Designing a minibinder for a Listeria toxin domain

How can a small helical protein cover oily side chains while also satisfying the charged and polar groups between them? That is the problem posed by the Bacterial toxin 35 domain-containing protein from Listeria, where tryptophan and isoleucine lie among lysines and arginines. All structures and binding effects described here are inferred by computation, not observed in experiments.

Target sequence: MRKKHDWNSITDGSWGQVRNLINRTMRNGKESAYGSARQKTMKYGKRTIVVTFKRVEGKIRISDAWVKTK

Starting binder sequence: SLEDEDNRATAYALFRLFVRNSGEMSEAEKRDLLSAIFDSIAGVNPSLAADRERYMRELTRAASSGRALLAVIESLLSQ

The predicted pose of the binder on its target:
Amino acid sequence: MRKKHDWNSITDGSWGQVRNLINRTMRNGKESAYGSARQKTMKYGKRTIVVTFKRVEGKIRISDAWVKTK
Amino acid sequence: SLEDEDNRATAYALFRLFVRNSGEMSEAEKRDLLSAIFDSIAGVNPSLAADRERYMRELTRAASSGRALLAVIESLLSQ
Repeated sequence: MRKKHDWNSITDGSWGQVRNLINRTMRNGKESAYGSARQKTMKYGKRTIVVTFKRVEGKIRISDAWVKTK
Repeated sequence: SLEDEDNRATAYALFRLFVRNSGEMSEAEKRDLLSAIFDSIAGVNPSLAADRERYMRELTRAASSGRALLAVIESLLSQ
């Protein structure tokens, strides 16, 4: 996971909000390639959330999540 | 469902973060992250929410060992 500081730009610093944003991104984000893996990206305010993952035996395994800087 | 799959995946992702970083976390931050883990588990198994305090105690007791914490998480996910 990326540093808490980057998440603080769009959250109150709680892990509960980080969890909610990760879930929203997986549900509503746009899927595209990320090297040999996949990513979901979702615009949130002026920032973009990125969650990377693989599908392993039909199940999602999240690899990383962060807030892109501009 | 896709929502259950997202909550399950997020539970494991947050667990890995806990194991990796708990040595650098305050007790309050550990509790906050364990609470987020439980919320993901309860997203898979909503009936667990009624007994949140008991399950939070189980997670907290197990949190000193990554193996023990994972076992509790997997048990709750399989309810």

Each design is compared with the template, meaning the best binder so far. Replacements are always in the binder, and target residues are identified as such.

What does Asn7→Tyr/Glu29→Met/Ser40→Gln do to the starting binder? Predicted affinity is about the same, so the template stays. In helix 1, Tyr7 gives up the hydrogen bonds of Asn7 to target Arg19 and Asn23, but Gln40 in helix 2 bonds to both. Met29 trades a hydrogen bond to target Trp15 for packing against it. These gains and losses may cancel.

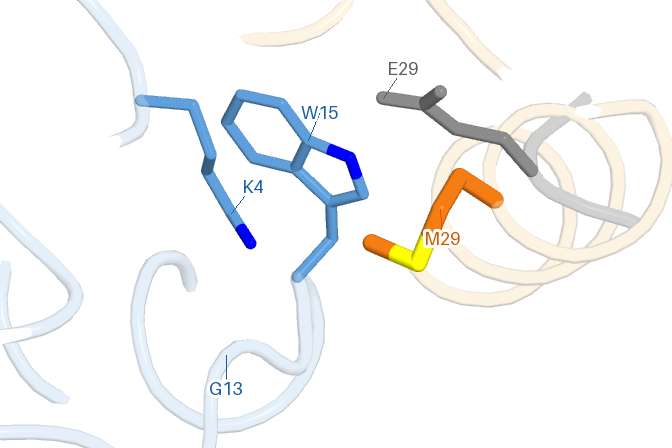
Glu29→Met near target Lys4, Gly13 and Trp15, with the old side chain gray, the new one orange and target residues blue. These views use one predicted model apiece and draw its polar contacts as dashes; the text goes by what most predictions agree on, which may be fewer bonds.

What happens with Ser40→Ala alone? Predicted binding is weaker. Ser40 in helix 2 hydrogen-bonds to target Arg19, and alanine lacks the necessary hydroxyl. The variant cannot be placed reliably on the target, but losing that bond is a plausible cause, consistent with the tolerance of glutamine, which preserves it.

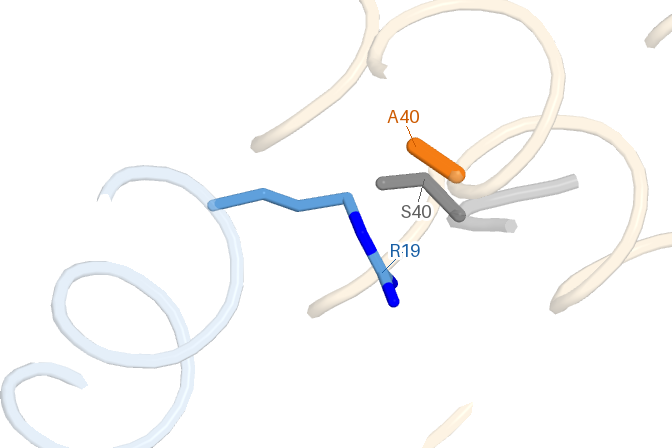
Ser40→Ala beside target Arg19.

How does Ala9→Phe/Asp32→His/Asp39→Glu fare? Predicted affinity falls. In the template, Ala9 in helix 1 rests against target Ile60 and Ile62, while in helix 2 Asp32 bonds to the backbone of target Trp15 and Asp39 meets target Arg19. Phenylalanine may crowd the isoleucines, but the new arrangement is uncertain, and any of the replacements could be responsible.

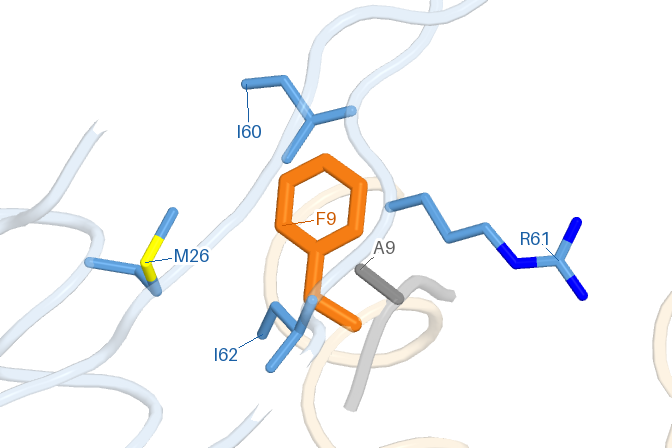
Ala9→Phe with target Met26, Ile60, Arg61 and Ile62.

What is the effect of Glu5→Met/Arg20→His, both in helix 1? The predicted effect is negative. Glu5 hydrogen-bonds to the backbone of target Ile60, whereas Arg20 only grazes target Met1. Methionine would forfeit that backbone bond, although no dependable model of the variant is available to support this explanation.

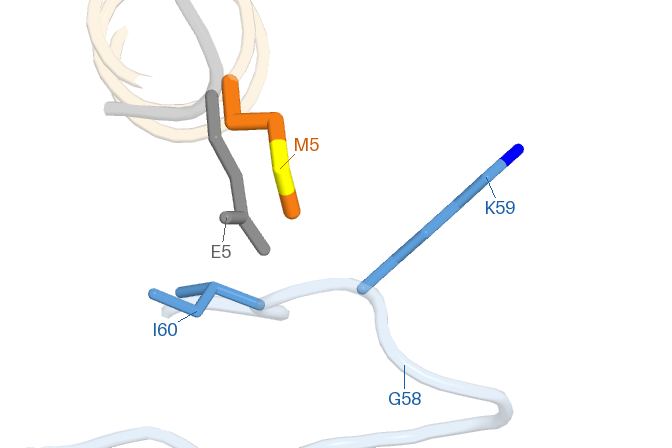
Glu5→Met alongside target Gly58, Lys59 and Ile60.

Where does Leu14→Val/Arg16→Leu/Glu29→Asn stand? Predicted affinity is much lower. The template lays Leu14 against target Arg19, bonds Arg16 to the backbone of target Ile62, and bonds Glu29 to target Trp15. The new contacts are unresolved, but every replacement is shorter, so both helices may lose their reach.

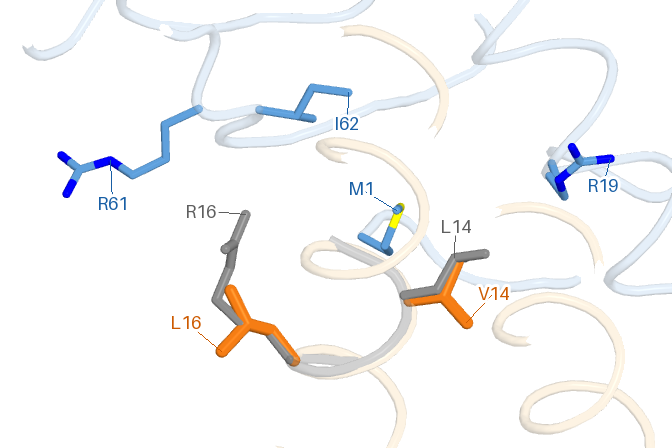
Arg16→Leu and Leu14→Val, overlaid on the template's pose, with target Met1, Arg19, Arg61 and Ile62.

What follows from Gly66→Pro? Predicted binding is essentially unchanged, and the starting binder remains the template. Proline restricts the backbone far more than glycine, but neither residue keeps up any contact with the target from this position in helix 4.

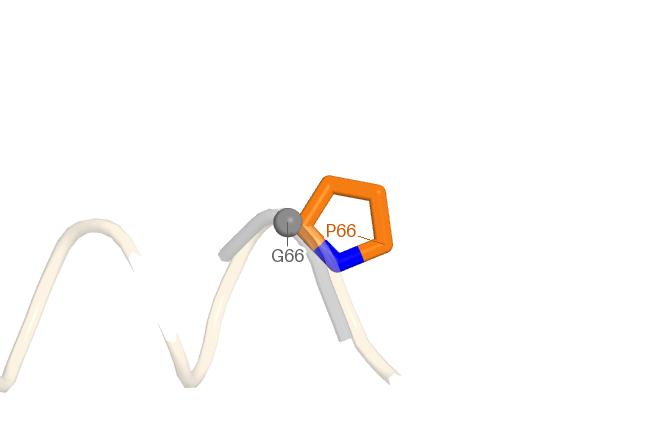
Gly66→Pro, with no target residue near enough to draw.

How does the binder respond to Ala9→Tyr/Arg20→Leu/Asp39→Trp? Predicted binding is much weaker. Large rings replace the small Ala9, next to target Ile60 and Ile62, and the acidic Asp39, next to target Arg19. Crowding or lost charge attraction could matter, though the model leaves the bound position unsettled.

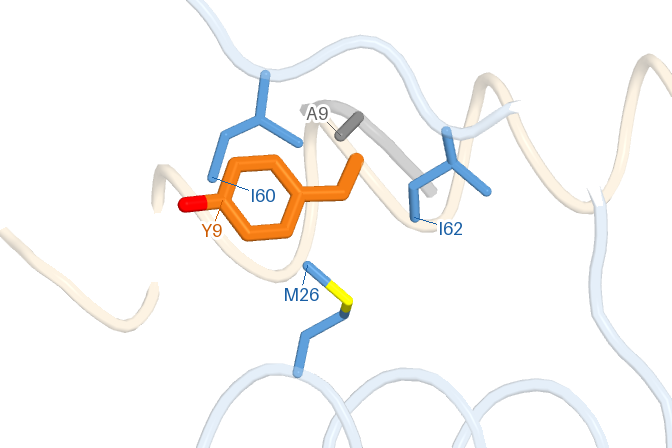
Ala9→Tyr near target Met26, Ile60 and Ile62.

What comes of Leu33→Ala/Ala42→Val in helix 2? Predicted affinity rises, and this design becomes the template. Ala33 touches target Trp15 as leucine does, while position 42 has no lasting target contact in either form. Binder Phe18 now also reaches that tryptophan, and binder Asn21 bonds to the backbone of target Lys4. A smaller residue 33 may let its neighbors settle around the ring, although Val42 could contribute indirectly.

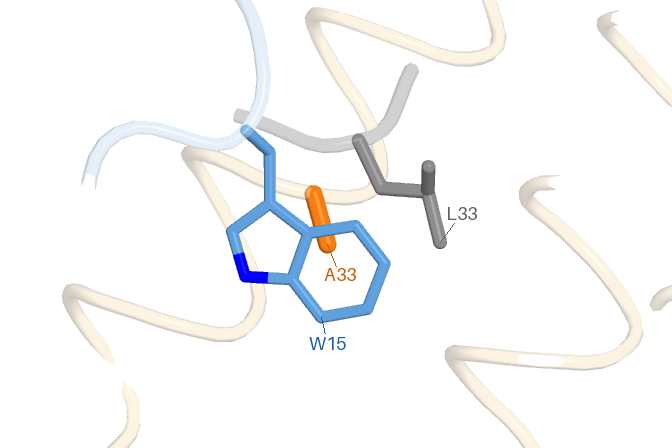
Leu33→Ala beside target Trp15.

How does Ala9→Ile/Thr10→Val/Ala33→Arg compare with this template? Predicted binding is stronger, and all three replacements carry forward. Ala9 touches only target Ile62 in the outgoing template, whereas Ile9 spans target Ile60 and Ile62. Val10 leans on target Asn23 instead of hydrogen-bonding to it. Arg33 still meets target Trp15, but binder Met25 and Glu29 lose their contacts there. Added nonpolar surface on helix 1 may outweigh those losses.

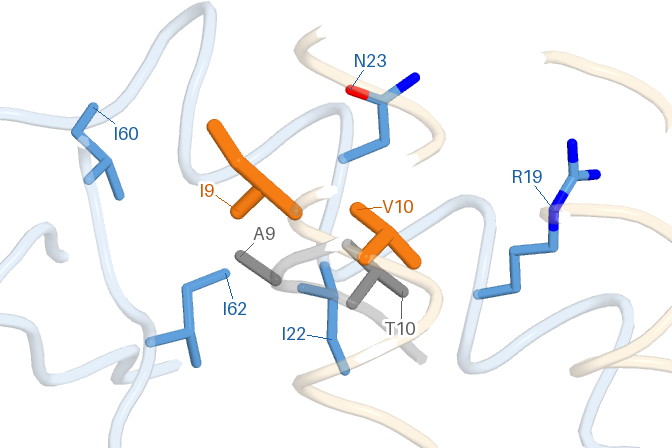
Thr10→Val and Ala9→Ile with target Arg19, Ile22, Asn23, Ile60 and Ile62.

What does Asp6→Leu/Ala13→Asp/Leu14→Gly do? Predicted affinity falls sharply. In the template, Asp6 forms a salt bridge with target Arg27, Ala13 touches target Ile62, and Leu14 covers target Trp15 and Arg19. No trustworthy complex emerges, but removing the bridge, putting charge beside an isoleucine and loosening helix 1 with glycine could each be costly.

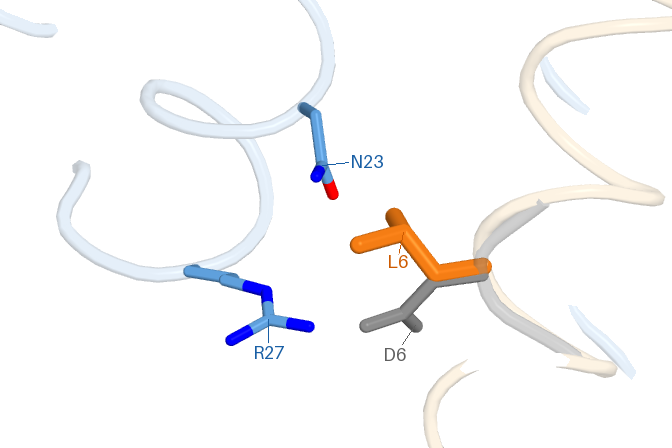
Asp6→Leu, overlaid on the template's pose, near target Asn23 and Arg27.

What about Asn7→Arg/Leu14→Gln? The predicted effect is strongly negative. Asn7 hydrogen-bonds to target Arg19, so arginine there could bring like charges together. Glutamine puts a polar amide where Leu14 lies against target Trp15 and Arg19. Both explanations rest on the template, since the variant's placement is unclear.

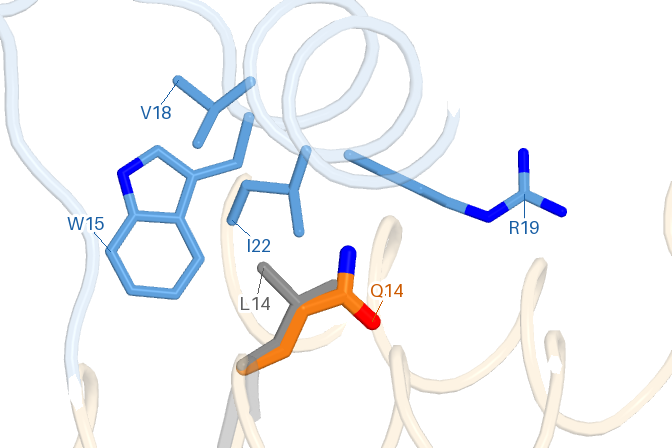
Leu14→Gln, overlaid on the template's pose, with target Trp15, Val18, Arg19 and Ile22.

How does Glu5→Arg/Asn21→Glu/Ala36→Leu turn out? Predicted binding is far weaker. In this template, Glu5 and Asn21 merely brush target Lys59 and Arg2, respectively, while Ala36 sits against target Trp15. Leucine may be too bulky there, and Arg5 may repel the lysine, but the new geometry is too doubtful to tell.

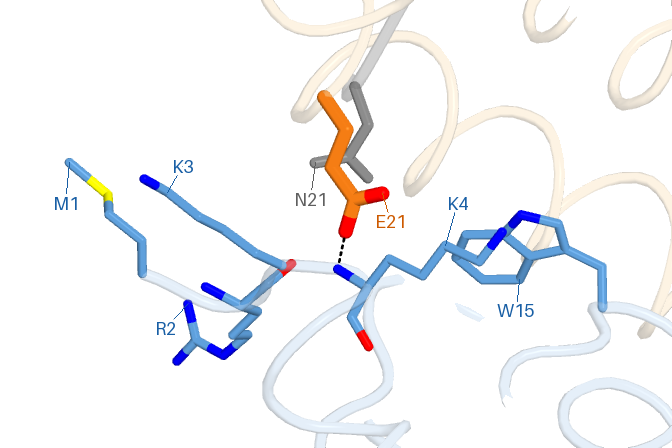
Asn21→Glu near target Met1, Arg2, Lys3, Lys4 and Trp15.

What results from Arg33→Ala by itself? Predicted affinity is much higher, making this the new template. Both residues contact target Trp15, but the binder shifts position. Its Glu5 gains a salt bridge to target Arg55 and packing with target Ile60, and its Asp6 reaches target Met26. Binder Ile9 and Ala13 leave target Ile62, and binder Asn7 loses its bond to target Arg19. A small side chain at 33 seems to permit a better overall fit, in keeping with the earlier leucine comparison.

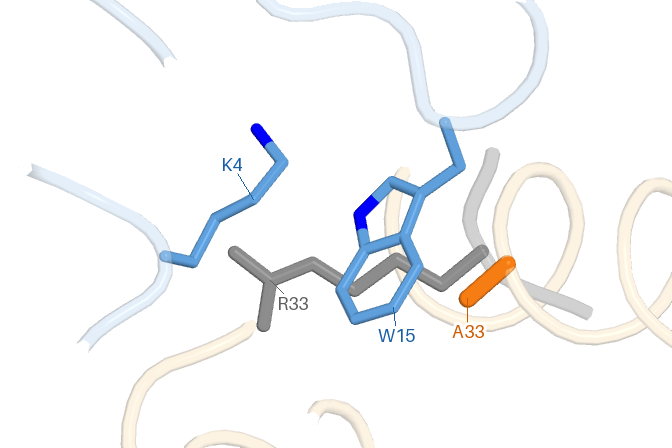
Arg33→Ala with target Lys4 and Trp15.

How does Ile9→Ala/Tyr12→Glu/Gly43→Glu compare? Predicted affinity falls steeply. Ile9 nestles among target Met26, Phe53 and Ile60, whereas Ala9 touches target Ile60 and Ile62. Tyr12 lies along target Ile60, Arg61 and Ser63, but Glu12 finds no stable partner. Glu43 adds a salt bridge from helix 2 to target Arg19, apparently too little to offset the packing lost from helix 1.

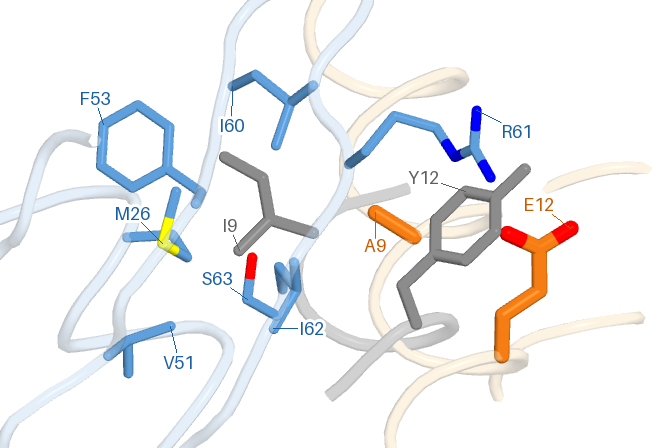
Ile9→Ala and Tyr12→Glu with target residues including Met26, Phe53, Ile60, Arg61 and Ser63.

What is the outcome of Ile9→Tyr/Leu17→Val/Glu29→Pro? Predicted binding is much weaker. Tyr9 gains a hydrogen bond to target Asn23 but leaves target Phe53. Val17 retains target Trp15 while losing leucine's contacts with target Lys4 and Trp7. Pro29 gives up a salt bridge to target Lys4 and a hydrogen bond to target Trp15. A looser hold around the tryptophans may explain part of the loss.

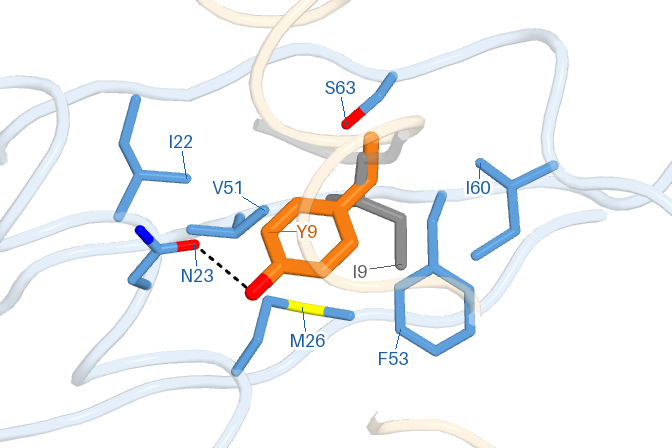
Ile9→Tyr among target residues including Ile22, Asn23, Met26, Phe53 and Ile60.

What does Leu17→Phe/Asp32→Glu bring? Predicted affinity is lower. Phe17 keeps leucine's partners and adds target Lys3, and Glu32 preserves the bond to the backbone of target Trp15, so their own contacts do not explain the result. Nearby, binder Asn21 loses its hold on target Lys3 and the backbone of target Lys4, perhaps displaced by the ring.

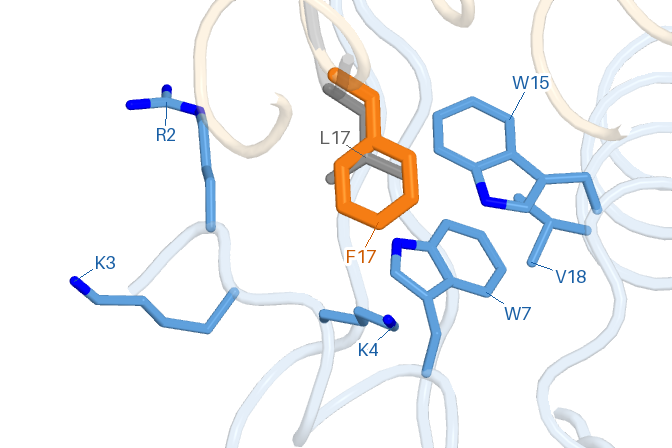
Leu17→Phe with target residues including Lys3, Lys4, Trp7 and Trp15.

Where does Leu14→Ile/Asp32→Leu/Ser40→Ala rank? The predicted effect is strongly negative. Leu14 fits against target Trp15, Val18 and Arg19, and isoleucine changes that shape. The other replacements remove groups that hydrogen-bond to the backbone of target Trp15 and to target Arg19. The bound structure is uncertain, and only Ser40→Ala is separately predicted to be unfavorable.

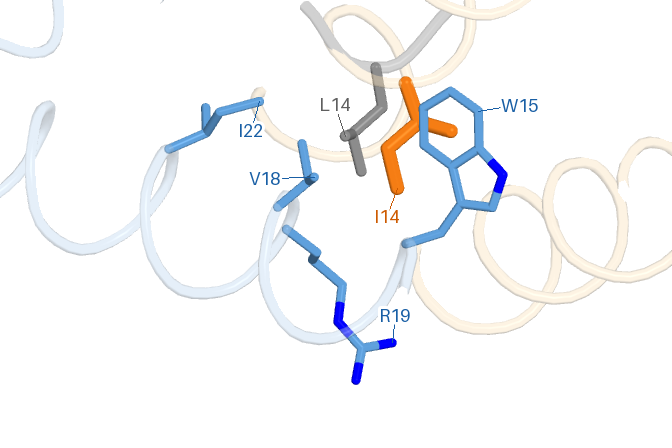
Leu14→Ile beside target Trp15, Val18, Arg19 and Ile22.

What happens with Asp6→Glu/Tyr12→Phe in helix 1? Predicted affinity is about level, and the template is kept. Glu6 touches target Met26 as aspartate does, and Phe12 retains tyrosine's contacts with target Ile60, Arg61 and Ser63. This suggests that the ring matters more than its hydroxyl.

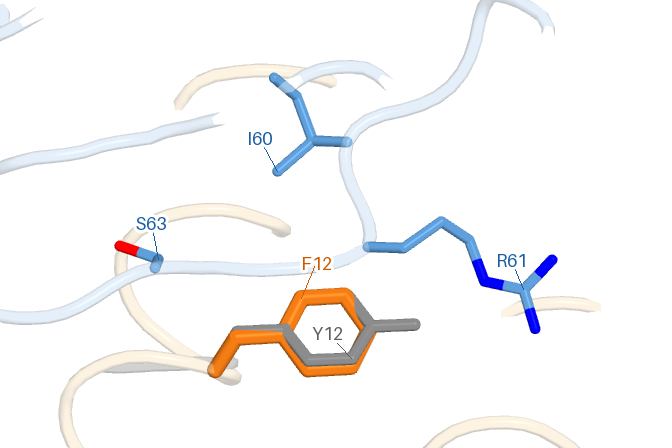
Tyr12→Phe with target Ile60, Arg61 and Ser63.

The best design overall is the one produced by Arg33→Ala. It differs from the start by Ala9→Ile/Thr10→Val/Leu33→Ala/Ala42→Val, has much stronger predicted binding, and forms a confidently modelled interface.

Its sequence is: SLEDEDNRIVAYALFRLFVRNSGEMSEAEKRDALSAIFDSIVGVNPSLAADRERYMRELTRAASSGRALLAVIESLLSQ

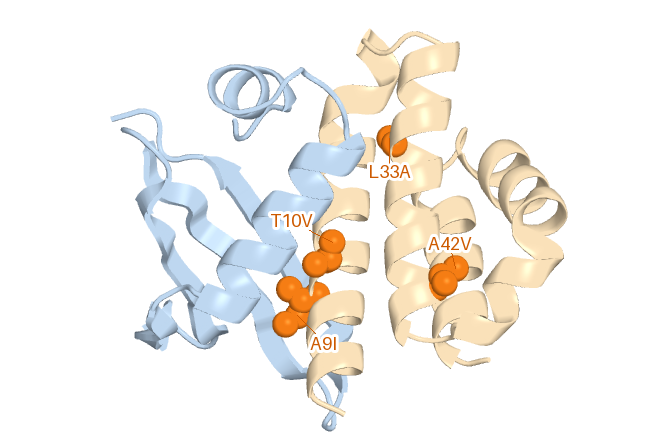
The whole final complex, with the target pale blue, the binder pale orange and side chains that differ from the start as orange spheres.

What, then, does this target want? The predictions favor a nonpolar face on helix 1, with Ile9 against target Met26, Phe53 and Ile60, Val10 against target Arg19, Ile22 and Asn23, and an aromatic ring at 12 along the target strand. Binder Leu14, Leu17 and Phe18 gather around target Trp15, with alanines at 33 and 36 on helix 2. Polar contacts frame this packing: binder Glu5 pairs with target Arg55, Glu29 with target Lys4 and Trp15, Asp32 with the backbone of target Trp15, and Ser40 with target Arg19.

Single replacements give the clearest support to a small residue at 33 and a hydrogen-bonding one at 40. More tentatively, because the evidence comes from combined replacements, the predictions disfavor aromatic rings at 9, negative charge at 12 or 13, bulk at 36, and departures from leucine at 14 or 17.